# Fitting a nanobody to a Bongovirus DNA-binding protein

A tryptophan sits on a loop of the Bongovirus helix-turn-helix DNA binding domain protein, offering a broad aromatic surface to a would-be partner. The site it belongs to also includes a helix, several strand residues and some charged loop positions. Here, a script mutated a nanobody (VHH) against that site.

Target sequence: MAYRIDREGPTPDRNEVGNWIQTLPTALRNLARIARMYTDGGWLVEWHESDRAFTATLAHGHVKVTYRLVTQD

Starting nanobody: EVQLVESGGRLVRTGGSLRLSCAASGSTSEIDLMGWFRQAPGKEREVVALIDLPFDQKWHADFVKGRFTISRDNAKNTVYLQMNSLKPEDTAVYYCAAWRFSGNKYYWGQGTQVTVSS

Backbone model:
């Protein structure tokens, strides 16, 4: 089973599909690292843990991105 | 790699004007977003203005709306903050920031001090 982290946003035409990751622990660590980078970059990060996703917003939502862990089945 | 260098901060009187510059160098073609943040003593850093570089879309915080304007030089990787009608409350270190969504990179400048006297 493989995992991937995709970025949704800031607009639909700027979505980005990530690379495949072999293990769940590595994928989760990478997702958390990306979220930390947004926090350190001045963004407000909100976790949606049941979806294995987070949103990052800047300027009260003027810019928004979502990162989501996707599983290959 | 991207390096950001702010310039233009200085002492000005209330009601005065000032223009800050942020020069980006290095691998700048992939930068998606640039902006200005500020931090006053004892306060958290706050976003002042943003510009989405691919679409030239600008945003300004309400506390500076009508007074500050973000812009850029298309021929250079330089972003500006025109600051008019300055108030003592605008006294802060102003930081330039840049973000590249692909690869999840962010960059901060070293900051430039703006001091507005009564």
């Amino acid at each position: 089973m493989a995992y991937r982290i995709d970025r949704e946003g800031p607009t639909p035409d700027r979505n980005e599909v990530g690379n495949w990751i072999q293990t769940l622990p590595t994928a989760l660590r990478n997702l958390a690292r990306i979220a930390r980078m947004y926090t350190d970059g001045g963004w407000l990060v909100e976790w949606h843990e049941s979806d294995r996703a987070f949103t990052a917003t800047l300027a009260h939502g003027h810019v928004k991105v979502t990162y989501r862990l996707v599983t290959q089945d | 790699e991207v390096q950001l260098v702010e310039s233009g901060g200085r002492l000005v009187r209330t009601g005065g004007s000032l223009r800050l510059s942020c020069a980006a160098s290095g691998s700048t073609s992939e930068i998606d977003l640039m902006g200005w943040f500020r931090q006053a003593p004892g306060k958290e850093r706050e976003v002042v203005a943003l510009i989405d570089l691919p679409f030239d879309q600008k945003w300004h915080a309400d506390f500076v709306k009508g007074r500050f304007t973000i812009s850029r030089d298309n021929a250079k990787n330089t972003v500006y903050l025109q600051m008019n009608s300055l108030k003592p409350e605008d006294t802060a270190v102003y930081y330039c920031a840049a973000w590249r969504f692909s690869g999840n990179k962010y960059y901060w400048g070293q900051g430039t001090q703006v001091t507005v006297s009564s």

Every structure and outcome below was computed, and none was checked by experiment. Residues are numbered sequentially along each chain, without an antibody numbering scheme.

In the starting model, that tryptophan, the target's Trp43, met Leu33 from the nanobody's CDR1 loop and Trp99 and Phe101 from CDR3. The nanobody's Asp32 and Asp52 formed salt bridges with target Arg14, while its Asn104 and Tyr106 lay along the helix. Framework and CDR2 side chains covered target Leu58 and Ala59.

Each design was made from the best one so far, the incumbent, and compared with it. All mutated positions belong to the nanobody.

## 1. K58T, W99F and S102G

Lys58 in CDR2 grazed target His62, while in CDR3, Trp99 rested on target Trp43 and Ser102 hydrogen-bonded to target Glu16. Mutating all three was predicted to diminish binding sharply. The nanobody could no longer be placed reliably, and the damage could not be assigned to any one mutation.

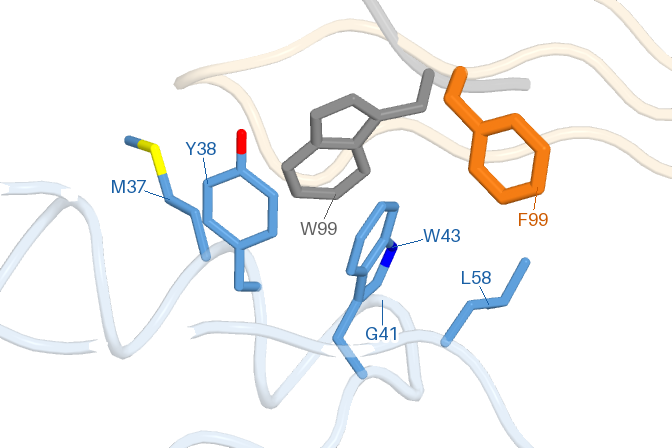
W99F, with the old side chain in gray, the new one in orange, and target residues including Gly41, Trp43 and Leu58 in blue. Only one of the repeated predictions is pictured each time, with dashes for its possible hydrogen bonds; the description keeps to bonds found in a majority of the models.

## 2. N104P

Asn104 in CDR3 touched target Ile34 and Tyr67, making a hydrogen bond to the latter. With proline there, predicted binding was improved, and this design became the incumbent. Pro104 settled against target Tyr38. Its compact, nonpolar ring probably suited the helix face and may have stiffened the loop, outweighing the lost hydrogen bond.

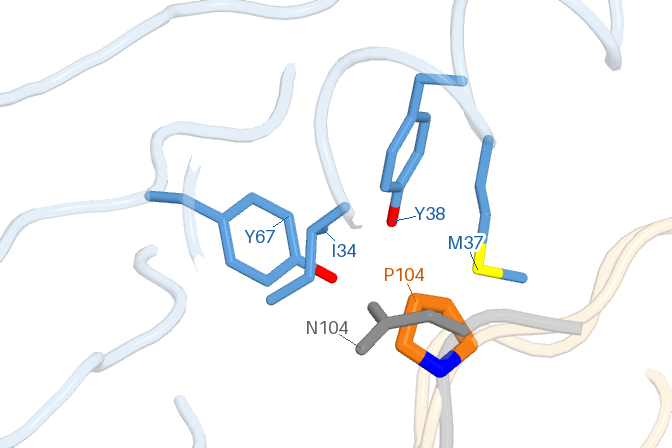
N104P beside target Ile34, Met37, Tyr38 and Tyr67.

## 3. S102D

Ser102, the hydrogen-bond partner of target Glu16, became aspartate. The design was far inferior by the score and yielded no trustworthy binding geometry. Repulsion is the likely cause, since a neutral hydrogen-bond donor had given way to a negative charge beside another carboxylate.

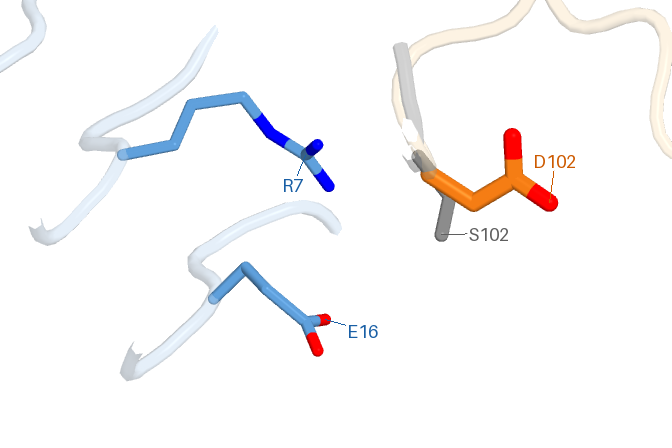
S102D with target Arg7 and Glu16.

## 4. L53E, P54G and S102R

In CDR2, Leu53 had no lasting target contact and Pro54 only brushed target Arg14. They were mutated along with Ser102, still bonded to target Glu16. The combination was predicted to boost binding, and all three mutations were carried forward.

Glu53 and Gly54 stayed as peripheral as their predecessors, and Arg102 lightly touched target Arg7 and Glu16. Elsewhere, Phe101 gained contact with target Arg14, and Pro104 with target Met37. A positive charge near Glu16 or a subtle resettling of the loops may have helped, but no mutation could claim the credit alone.

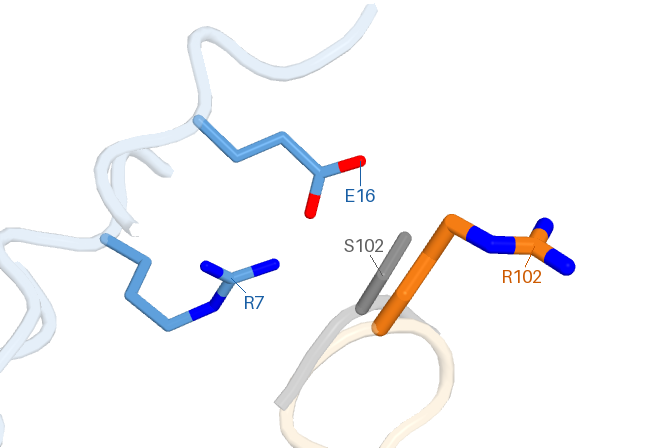
S102R with target Arg7 and Glu16.

## 5. W99F

Trp99 now lay against target Gly41, Trp43 and Leu58 and donated a hydrogen bond to the Gly41 backbone. When phenylalanine replaced it, predicted binding was reduced. Phe99 kept all three neighbors but had no ring NH to make the bond, a plausible cost in this background.

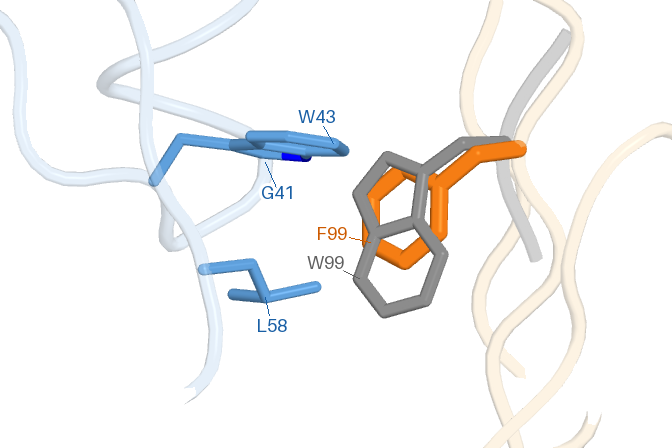
W99F among target Gly41, Trp43 and Leu58.

## 6. L33I, P104L and Y106R

Leu33 contacted target Trp43 and Val63. Along the target's helix, Pro104 covered Ile34, Met37 and Tyr38, and its CDR3 neighbor Tyr106 covered Met37, Asp40 and Gly41. Predicted binding was greatly reduced in the triple mutant, for which no dependable complex emerged. Reshaping three packing residues while adding a charge may have been too much, though their separate effects remained unknown.

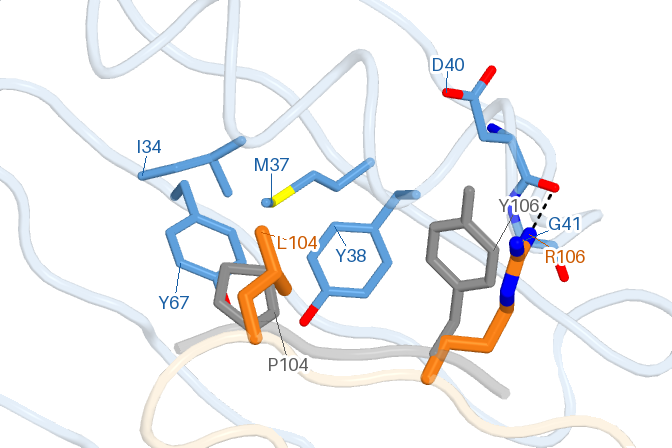
P104L and Y106R with target residues including Ile34, Met37, Tyr38 and Asp40.

## 7. F55G and W99F

Phe55 in CDR2 leaned on target Arg14, and Trp99 held its place by target Gly41, Trp43 and Leu58. Shrinking both gave a design that was inferior by the score. Gly55 made no persistent contact, Phe99 again lacked the backbone hydrogen bond, and Asp52 lost its salt bridge to target Arg14. Because W99F alone had caused a comparable setback, the contribution of F55G was unclear.

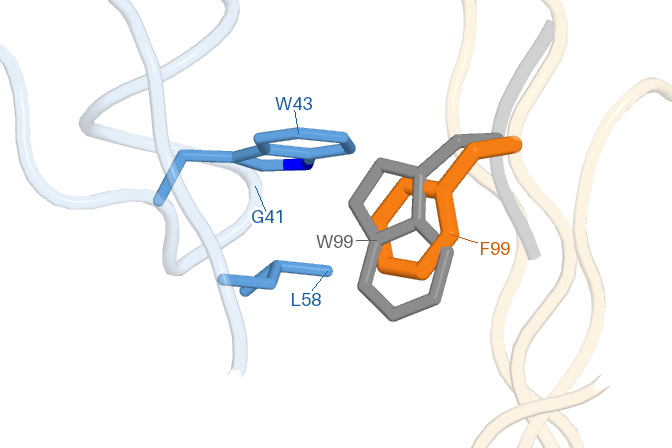
W99F next to target Gly41, Trp43 and Leu58.

## 8. D52L and W99F

The same Trp99 mutation was paired with leucine in place of Asp52, the CDR2 salt-bridge partner of target Arg14. Together they were predicted to diminish binding severely.

Leu52 found no stable partner, Phe99 now touched target Tyr38 and Trp43, and Tyr106 lost target Met37. Glu53 did gain a backbone hydrogen bond with target Arg14. The drop exceeded that of W99F alone, suggesting that the aspartate's charge pairing helped hold the interface in register.

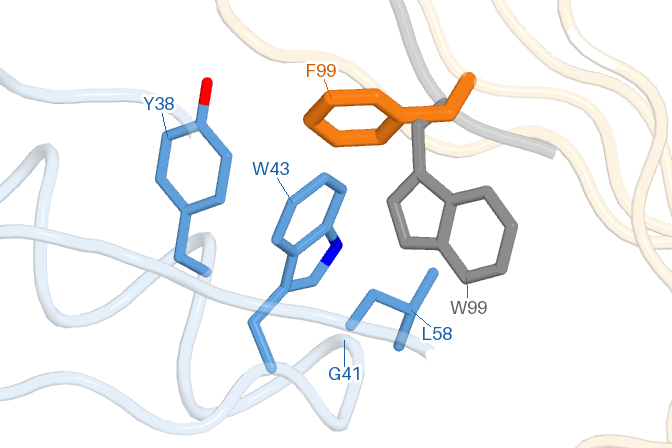
W99F with target Tyr38, Gly41, Trp43 and Leu58.

## 9. W99F and Y106F

Two CDR3 aromatics became phenylalanine: Trp99, hydrogen-bonded to target Gly41, and Tyr106, which lay over target Met37, Asp40 and Gly41. The result was superior by the score and took over as the incumbent.

Phe99 contacted target Trp43 and Leu58. Phe106 kept target Met37 and Gly41 and traded Asp40 for Tyr38, which the nanobody's Phe101 gave up. Since W99F alone had hurt the same parent, the gain pointed to Y106F, at least alongside Phe99. Shedding the hydroxyl may have let the ring sit better on the nonpolar part of the helix.

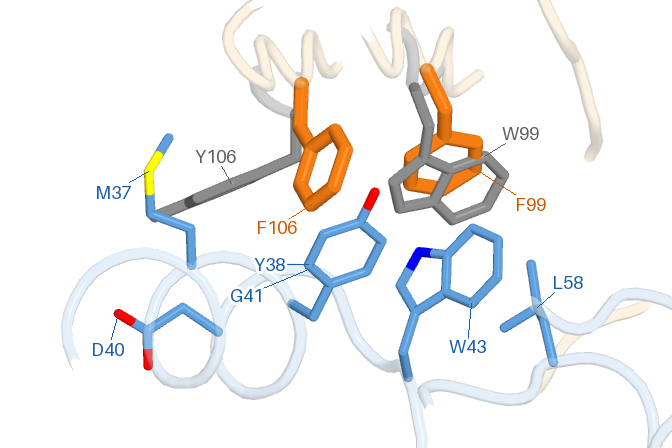
Y106F and W99F with target Met37, Tyr38, Asp40, Gly41, Trp43 and Leu58.

## 10. D32Y, F99W and F101L

Asp32 in CDR1 paired with target Arg14, Phe99 touched target Trp43 and Leu58, and Phe101 nestled among target Arg7, Pro10, Arg14, Trp43 and Val65. Changing all three left predicted binding much reduced and the nanobody's placement uncertain. Tryptophan had served at position 99 before, so suspicion fell on the lost charge at 32 and the lost ring at 101, without separating them.

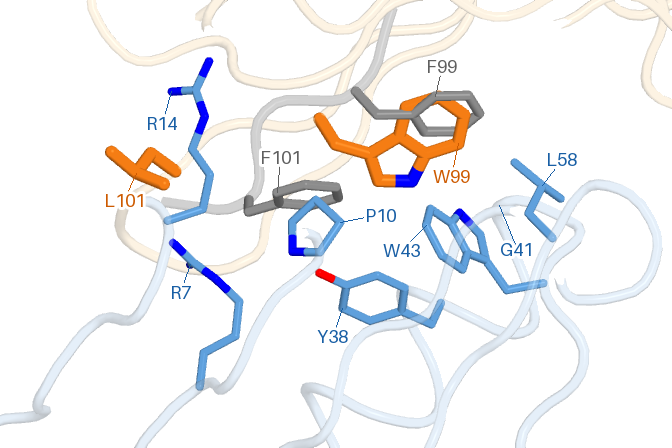
F101L and F99W with target residues including Arg7, Pro10, Arg14 and Trp43.

## 11. F55Q

In the incumbent, Phe55 spread across the target's loop residues Thr11, Asp13 and Arg14. With glutamine, predicted binding was essentially unchanged, and the incumbent stayed. Gln55 merely skimmed Thr11, which suggested that the ring's contacts had been worth little.

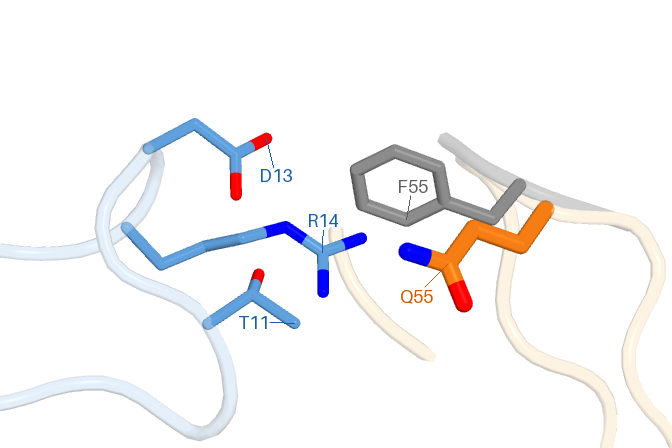
F55Q by target Thr11, Asp13 and Arg14.

## 12. F55W and R102E

Phe55, on that same target loop, grew to tryptophan, while Arg102, in light contact with target Arg7 and Glu16, reversed its charge. This pair was predicted to diminish binding. Trp55 had no consistent contact, and Glu102 sat close to the like-charged Glu16. Repulsion would agree with the S102D result, although the tryptophan could also have contributed.

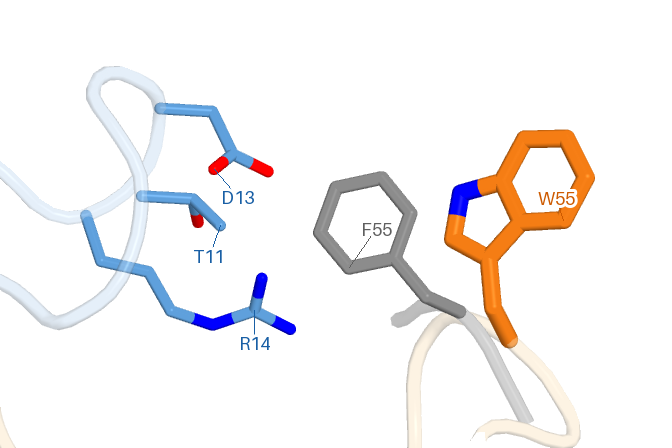
F55W by target Thr11, Asp13 and Arg14.

## 13. E53S and F99Y

Glu53 just reached target Arg14, and Phe99 rested on target Trp43 and Leu58. Substituting serine and tyrosine left predicted binding about the same, so neither was kept.

Ser53 remained marginal, while Tyr99 restored the hydrogen bond to the target's Gly41 backbone. Phe101 regained target Tyr38, but Phe55 lost target Arg14 and Phe106 lost target Gly41. The gains and losses may simply have cancelled.

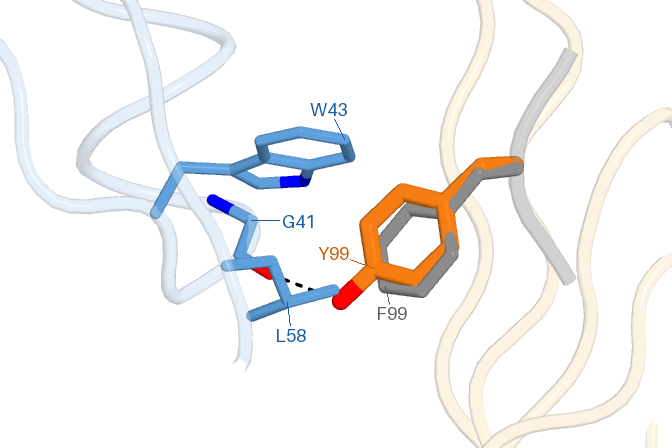
F99Y among target Gly41, Trp43 and Leu58.

## 14. F55Y

This mutation added a hydroxyl to the ring lying over target Thr11, Asp13 and Arg14. By the score, the design was roughly level with the incumbent, which remained in place. Tyr55 retained only Thr11, another hint that broad contact with this loop was optional for position 55.

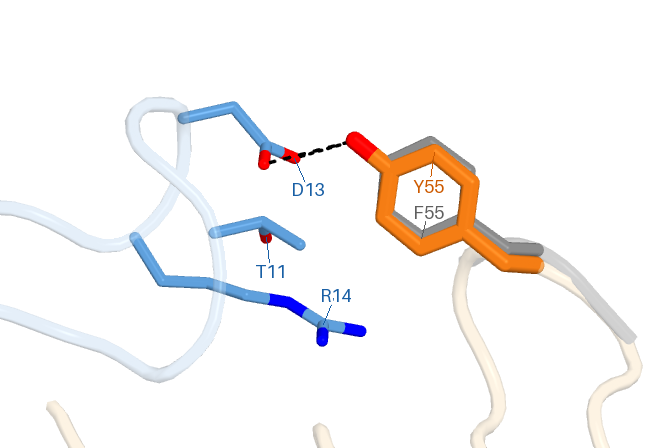
F55Y by target Thr11, Asp13 and Arg14.

## 15. P104F

Pro104, seated on target Ile34, Met37 and Tyr38, was exchanged for phenylalanine. Predicted binding was reduced by a wide margin.

Phe104 touched target Ile34, Met37 and Tyr67. Phe101 picked up target Tyr38 and Arg102 pressed against target Glu16, but target Arg14 lost both its salt bridge to Asp32 and its contact with Phe101. The larger side chain, or the loss of proline's backbone constraint, probably shifted the nanobody enough to disturb other parts of the interface.

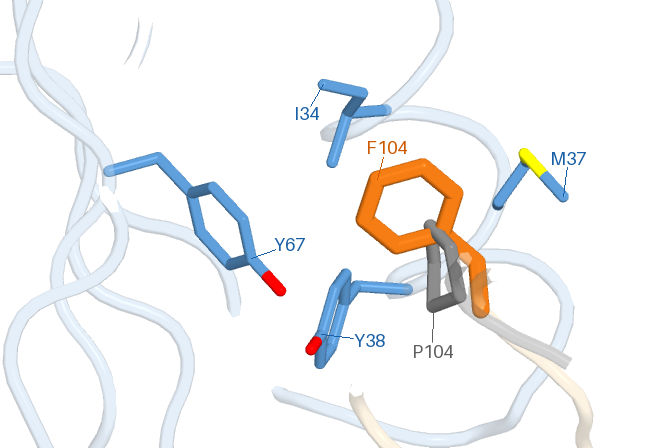
P104F beside target Ile34, Met37, Tyr38 and Tyr67.

## 16. W59L

Trp59 in CDR2 covered target Ala59 and His62. The leucine variant proved far inferior by the score. Leu59 reached the same residues, yet Leu33 lost target Val63 and Phe55 lost target Arg14. The broad indole may have propped the nanobody in an orientation that a smaller side chain could not maintain.

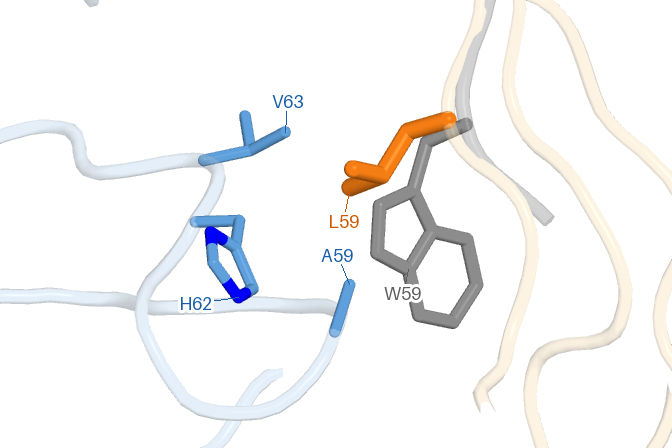
W59L with target Ala59, His62 and Val63.

## 17. L50F

Leu50 in CDR2 sat against Leu58 on a target strand. Enlarging it to phenylalanine was predicted to diminish binding greatly. Phe50 still touched Leu58, so the contacts did not explain the drop; crowding in a snug space is one possibility.

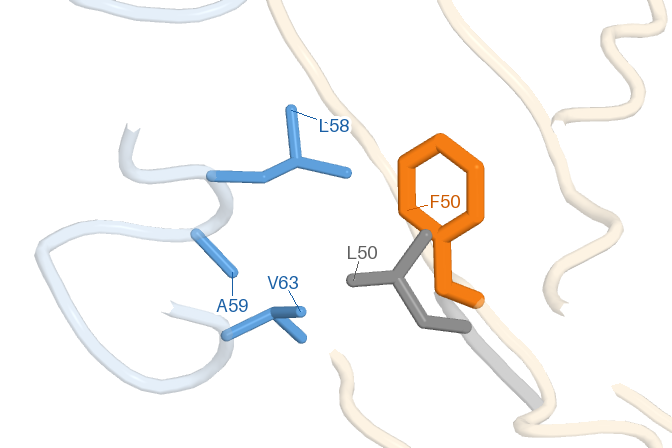
L50F with target Leu58, Ala59 and Val63.

## 18. E53M

Glu53, at the fringe of target Arg14, became methionine. Predicted binding was effectively unchanged, and the mutation was not adopted. Met53 also only grazed Arg14, which gained packing from Asp32 and lost it from Phe55. Position 53 seemed too peripheral for its chemistry to matter much.

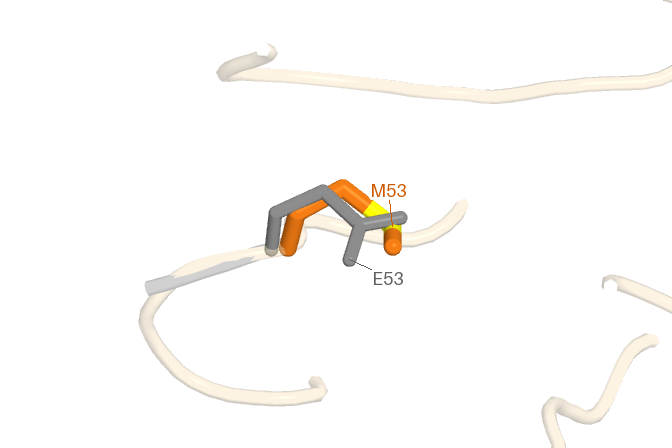
E53M, with no target residue near enough to be drawn.

## 19. F101D

Aspartate replaced Phe101, the CDR3 ring surrounded by target Arg7, Pro10, Arg14, Trp43 and Val65. Predicted binding was drastically reduced, and no credible bound arrangement was found. Even with arginines nearby, a small charged group was probably a poor substitute for a ring against proline, tryptophan and valine, since burying a carboxylate strips away its water.

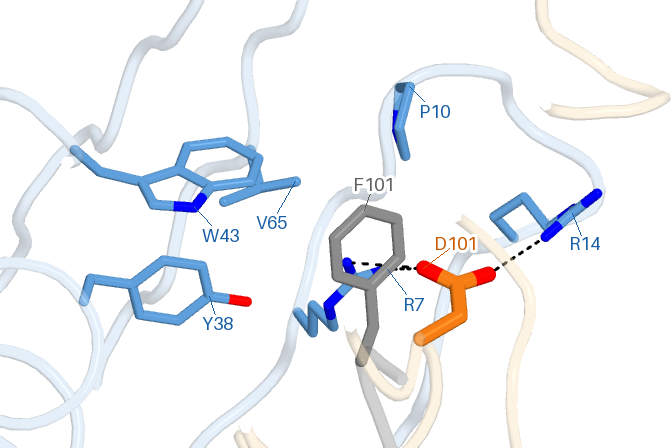
F101D among target Arg7, Pro10, Arg14, Tyr38, Trp43 and Val65.

## What this target wants from a binder

The best overall was design 9, which carried L53E, P54G, W99F, S102R, N104P and Y106F. It was far superior to the starting nanobody by the score, and its interface was modelled with confidence.

Final sequence: EVQLVESGGRLVRTGGSLRLSCAASGSTSEIDLMGWFRQAPGKEREVVALIDEGFDQKWHADFVKGRFTISRDNAKNTVYLQMNSLKPEDTAVYYCAAFRFRGPKFYWGQGTQVTVSS

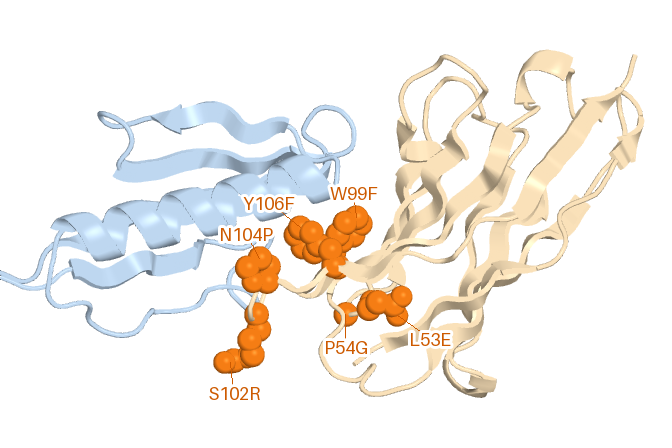
The whole final complex, with the target in pale blue, the nanobody in pale orange and the side chains that differ from the start as orange spheres.

The predictions favored a closely fitted hydrophobic surface over the target's Trp43 and helix. On the nanobody, that meant phenylalanine at 101, a compact proline at 104 and phenylalanine at 106, supported by Leu33 and an aromatic ring at 99. Which ring suited 99 appeared to depend on its neighbors, and the best design did without the hydrogen bond to target Gly41.

Around target Leu58, Ala59 and His62, the models preferred the nanobody's medium-sized Leu50 and large Trp59, with framework Phe37 and Val47 completing the patch. Hydrophobicity alone was not enough, as other nonpolar side chains at 50, 59 and 104 each cost a great deal of predicted binding.

For charge, the predictions favored keeping Asp32 and Asp52 paired with target Arg14, and the best design had arginine at 102, near target Glu16. They argued against an acid at 101 or 102, extra bulk at 50 or 104, and a smaller residue at 59. Nanobody positions 53 and 55 accepted several substitutions with little computed effect, making them the likeliest places to tolerate further change.